User: A phenylalanine near the end of a helix stands out on this bacterial VapC-like toxin, where it meets both a helix and a strand of a 92-residue minibinder.

Target: MNYLVDSCVWIDFFGQKKHFKAVSRLLFNNSAVVNEIILAELLPVAKLQKETAFIDCLSGLETAPLRIDWPEIAEIQHQCLQAGLNKVGLLDIVIAQNARQNGLVLFSTDKHMRFLAQKFGVRLKRS

Starting binder: HKLSEEEREKVEEAIEKQEERSREKGKRKKDEPYIEVVLVELSPDEEVLFIFRVENGDVEIEDVLALNVDEETVRALKEFVLEKLEEVYASQ

A model of the two together, with the target as the first chain:
């Protein structure tokens, strides 16, 4: 079983040792997956701060290819607005779609991901 | 600081598990650097994750993340882990 590990989890793991047991085991078992959006969110700051191990770790992970179904992204955004969720980012919706398309469990602590995981029928791991 | 016999045994167990996981990953390009991890579990609540780089048979530990293990013990573990990893990768 493979996990799409969201940016917030990576930041908490490397910065504060949060989720140590869960993330360490995903890394050891080769079960941690990223995508180009997550890398684009993390690598620029990691490079600026010269976090070489973080960069190298992320760069060595399996990358789930992005195949964005834009009509679906727009439909889910419409449903977010109907539910009163006005601050859900489009990239969060794409991340949830990516997890569904690649058969991945989504590992995220973002509060909006509960709604998005439900809408895409994706399993959500929060800790 | 010297590792206890039990601590040395935990490192050897971790190295064996890492070798098993490495074989399961499949093929690697021989001359390209790559990242691996080894997880040393001293007890259920005392763990150290070593993130290391392999390049042309050379091993370098790039980062160490410790849970409830003091710095002196982490340093001793790092030395022993590096010794064992060098042995593993020197035979390849």

How are mutations judged?

Model: Each round compares a binder mutation with the parent sequence, the best design so far. All structures and outcomes here come from computation rather than measurement.

User: Binder R21 rests on that phenylalanine, target F28, and hydrogen-bonds to target N29. True or false: R21Q makes it a weaker binder.

Model: False; predicted binding barely shifts, so the parent sequence stays. Glutamine keeps the F28 contact and drops the hydrogen bond, which suggests that bond is dispensable.

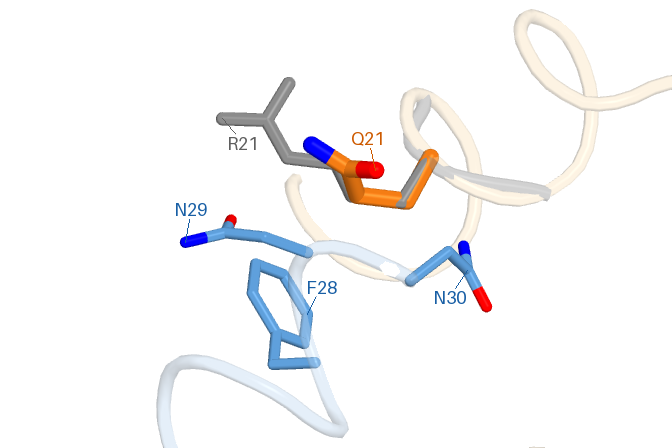
R21Q near target F28, N29 and N30, with the old side chain gray, the new one orange and target residues blue. Each close-up shows one of several predicted models, with close polar atoms joined by dashes; the text counts only contacts that most of the models share.

User: Binder Q18 only grazes target F28. Could Q18V boost affinity?

Model: No, it is predicted to reduce binding. Valine settles against F28, and binder R21 bonds to that residue's backbone. However, hydrogen bonds to target N29 and N30 and a salt bridge to target K21 disappear, perhaps outweighing the gains.

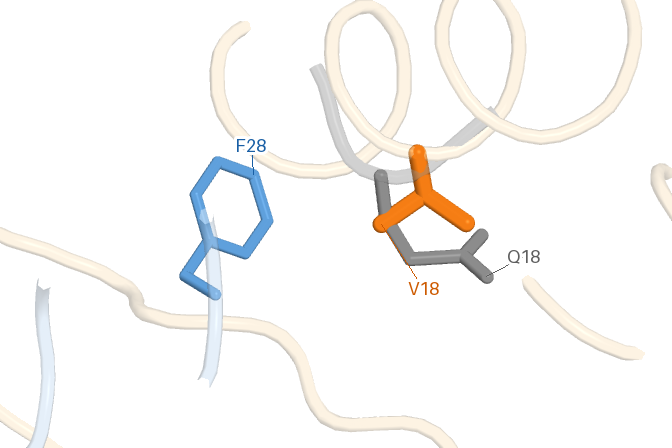
Q18V beside target F28.

User: Binder L49, on the second strand, lies against target S24. What happens to binding in the L49N variant?

Model: Predicted binding falls sharply. No reliable pose emerges, possibly because a polar amide is a poor substitute for leucine in a sheltered spot.

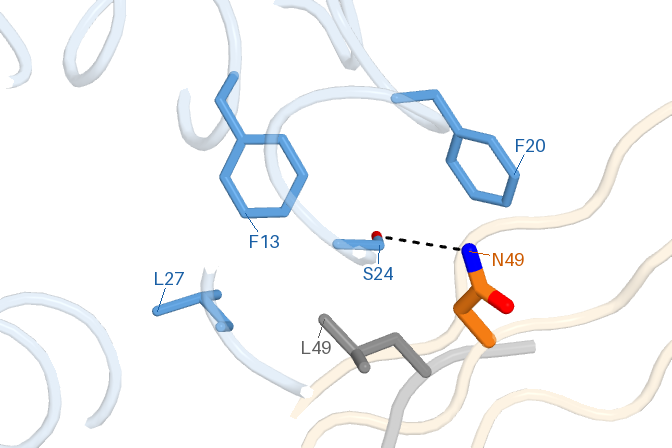
L49N with target F13, F20, S24 and L27.

User: Binder K25 touches and hydrogen-bonds to target N30. True or false: K25Y weakens binding.

Model: False; modelled binding hardly moves, and the mutation is not kept. Tyrosine touches N30 without the bond, while binder L49 picks up target F20, apparently an even trade.

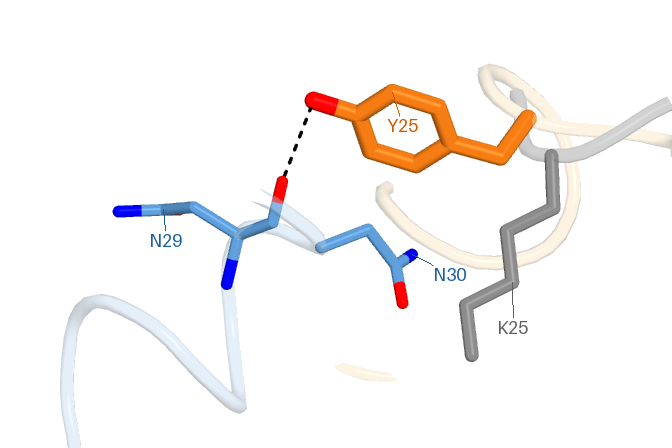
K25Y near target N29 and N30.

User: Binder A66 makes a backbone hydrogen bond to target K17. Could A66Y strengthen binding?

Model: No, weaker binding is expected. Tyrosine only brushes target K17 and F20, and binder E47 loses its F20 contact. The ring may be too bulky for the backbone to approach closely.

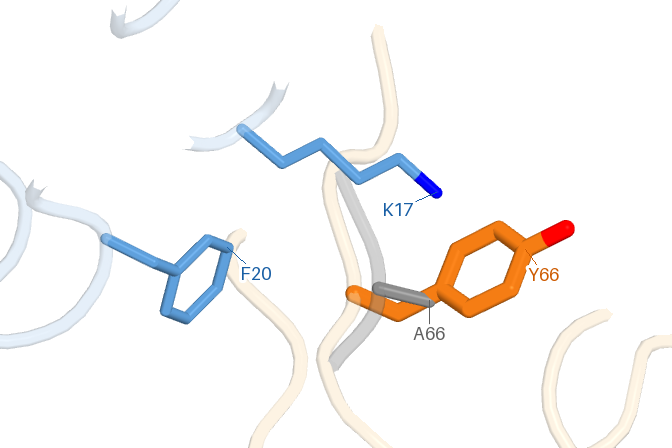
A66Y with target K17 and F20.

User: Binder R53 forms a salt bridge with target D56. What happens with R53W?

Model: Computed binding goes down. Tryptophan finds no lasting target contact, so the charge pair seems to be lost with nothing in return.

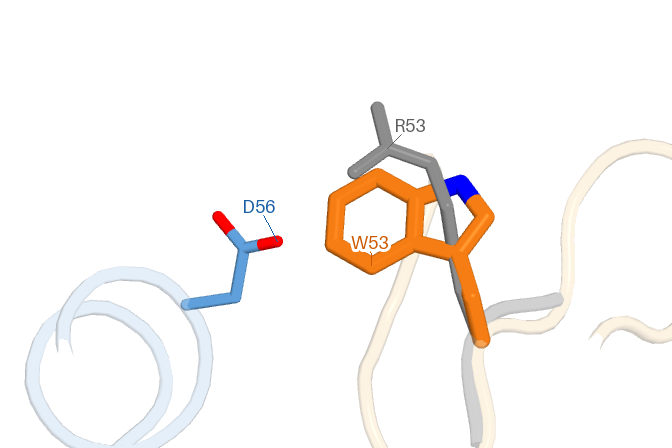
R53W beside target D56.

User: Binder I51 sits against target F14. True or false: I51K makes a weaker binder.

Model: True, it is predicted to be far weaker. The complex has no dependable pose, probably because burying a charge against an aromatic patch is costly.

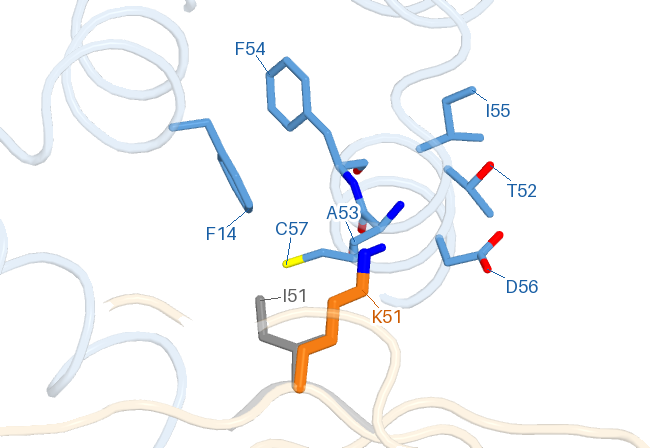
I51K laid onto the earlier design's pose, with target F14 and T52 through C57.

User: Binder L65 nestles among target F13, F14 and F20. Could L65D improve affinity?

Model: No, predicted affinity drops steeply, and the binder cannot be placed with confidence. Aspartate would presumably have to shed water among three rings that offer no countercharge.

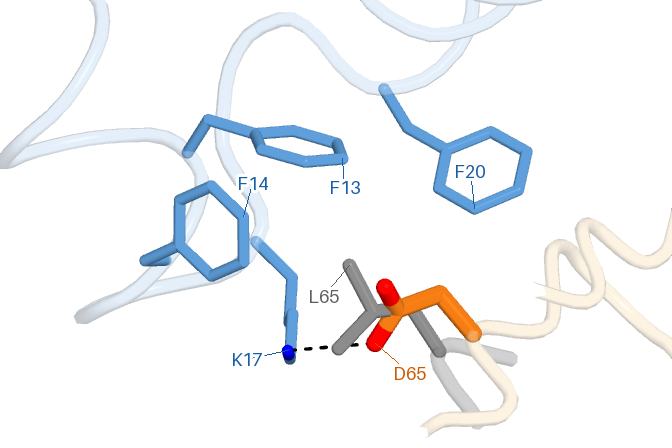
L65D with target F13, F14, K17 and F20.

User: Binder E47 touches target F20 and forms salt bridges with target K21 and R25. What happens in the E47R variant?

Model: Modelled binding goes far down, with no convincing pose. Arginine would face two positive side chains, making repulsion the likely cause.

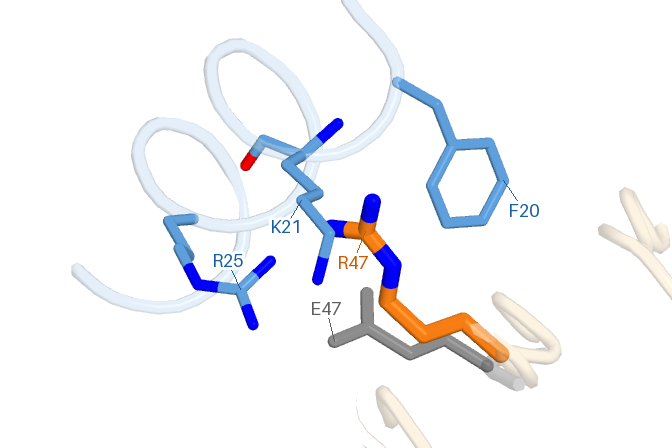
E47R laid onto the earlier design's pose, with target F20, K21 and R25.

User: True or false: E47I, replacing that same bridging glutamate, weakens binding.

Model: True, it is predicted to weaken. Isoleucine contacts target F20 and K21, and binder D45 forms its own bridge to K21. A neutral residue avoids repulsion, which may explain the milder loss, but the position appears to prefer a negative charge.

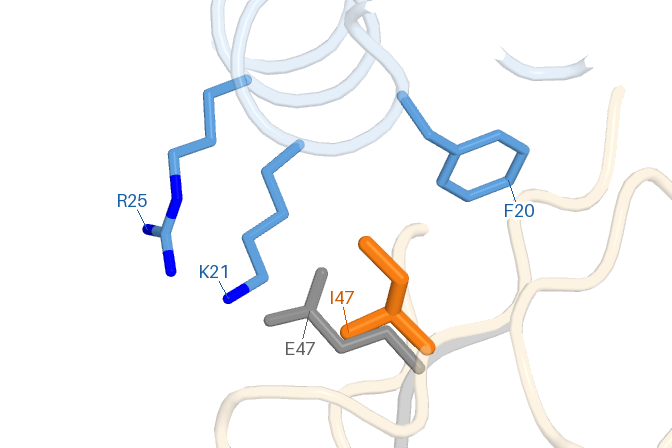
E47I with target F20, K21 and R25.

User: Binder I35, on the first strand, leans on target D56. Could I35T boost binding?

Model: Yes, predicted binding improves, and I35T enters the parent sequence. Threonine still touches D56. Binder R21 gains a backbone hydrogen bond to target N30 as binder K25 loses its bond there, and binder E62 reaches target A53. A smaller, polar side chain plausibly suits the charged aspartate better.

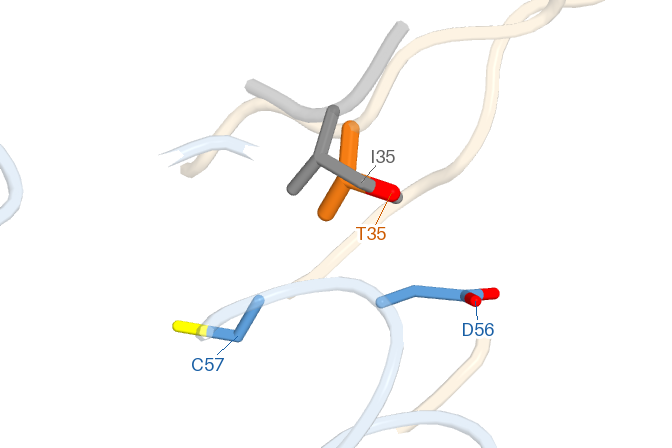
I35T near target D56 and C57.

User: Binder L67 lies across target F20 and K21. What happens with L67E?

Model: Binding is expected to go down. Glutamate keeps the F20 contact but forms no bridge to K21, and binder R21 loses its bond to target N29. Nonpolar contact seems more useful here than a potential charge pair.

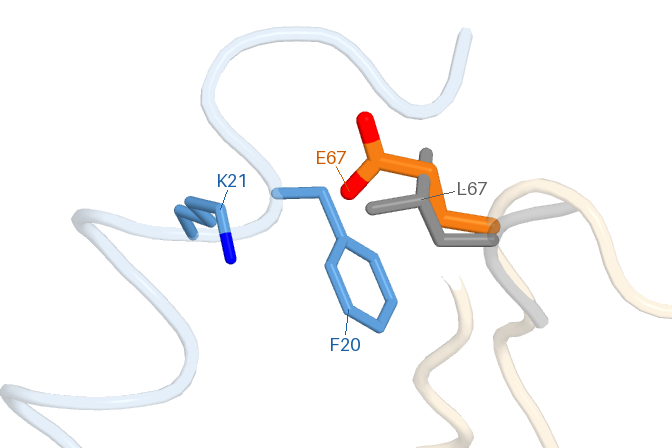
L67E with target F20 and K21.

User: Binder R21 now touches target F28 and bonds to target N29 and N30. True or false: R21N weakens binding.

Model: False, it is predicted to bind more strongly, so R21N joins I35T in the parent sequence. Asparagine hydrogen-bonds to the F28 backbone and keeps the backbone bond to N30. Binder Q18 and V38 close onto F28 and binder K25 bonds to the backbone of target G60, though binder L67 leaves target K21. Since glutamine makes little difference, the shorter amide may fit better, although that comparison lacks I35T.

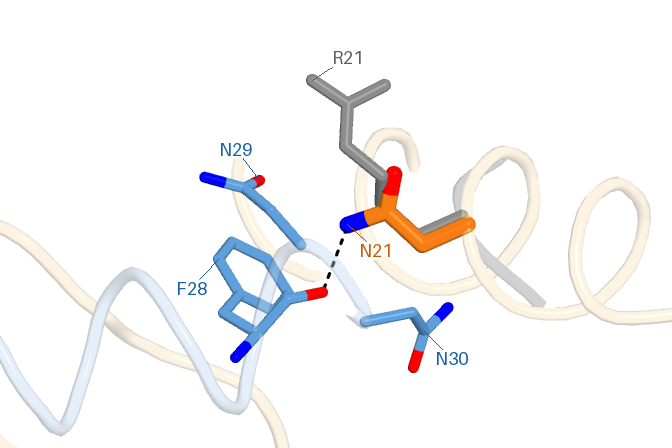
R21N with target F28, N29 and N30.

User: Binder T35 contacts target D56. Could T35L raise affinity?

Model: No, computed affinity is much lower. Leucine still touches D56, and binder N21 gains contact with target F28, but binder Q18 loses it and the bonds to target N30 and G60 vanish. Like isoleucine, leucine may be too large and greasy here, disturbing the seating of the binder's helix.

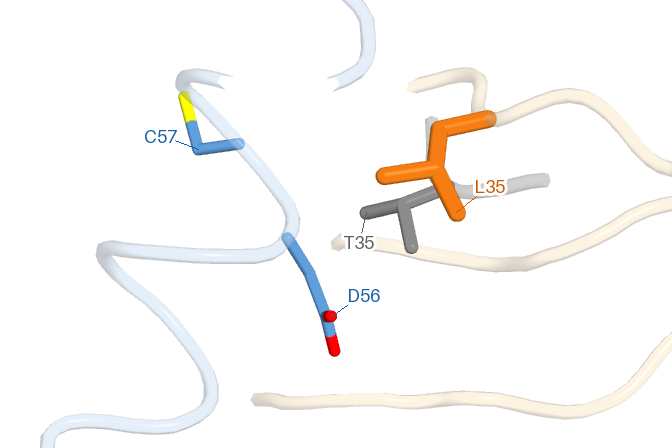
T35L near target D56 and C57.

User: In the current parent sequence, binder R53 only skims target D56. What happens with R53A?

Model: Predicted binding drops heavily. Alanine makes no stable target contact, and binder K25 loses its bond to target G60. These contacts do not explain so large a loss; arginine may also offset nearby negative charge.

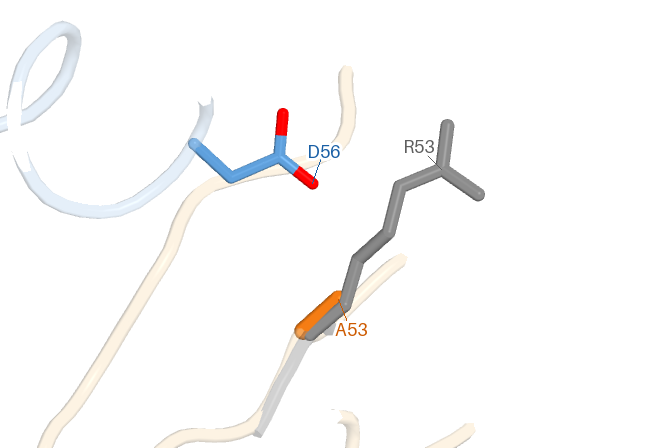
R53A beside target D56.

User: Binder E62 touches target A53 and D56, despite sharing the aspartate's charge. True or false: E62Y makes a weaker binder.

Model: True, modelled binding is much weaker. Tyrosine removes the like-charge pairing and adds target T52 to those contacts, but binder Q18 and V38 leave target F28, and the bond to target G60 goes. The ring may shift the binder, gaining contact locally at a greater cost elsewhere.

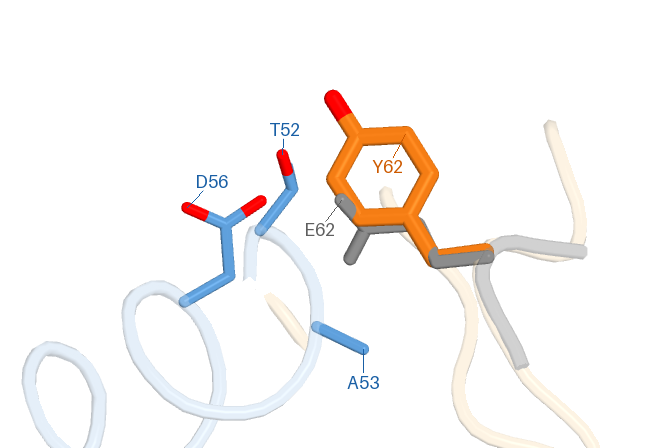
E62Y with target T52, A53 and D56.

User: Which design comes out best?

Model: The one carrying I35T and R21N. It has a confidently modelled interface and is predicted to bind far better than the start.

Final binder: HKLSEEEREKVEEAIEKQEENSREKGKRKKDEPYTEVVLVELSPDEEVLFIFRVENGDVEIEDVLALNVDEETVRALKEFVLEKLEEVYASQ

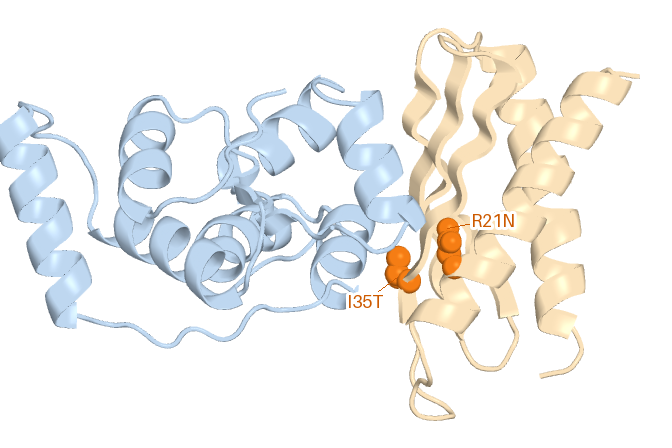
The whole final complex, target pale blue and binder pale orange, with the I35T and R21N side chains as orange spheres.

User: What does this target want from a binder?

Model: The predictions favor a nonpolar strand surface, with binder L49, I51, L65 and L67 covering target F13, F14, F20 and S24. Each polar or charged replacement tried there fares worse. Beside that patch, they favor glutamate at binder position 47, which joins binder E41 in pairing with target R25.

Target F28 is enclosed by binder K17, Q18, V37, V38 and L39, and its backbone is best met by a short amide, asparagine, at binder position 21. Near target D56, the favored binder residues are a small polar threonine at 35, arginine at 53 and glutamate at 62.

The predictions disfavor valine at binder position 18, leucine at 35, a positive charge at 47, and aromatic rings at 53, 62 and 66. An added local contact can cost more across the rest of the interface than it gains.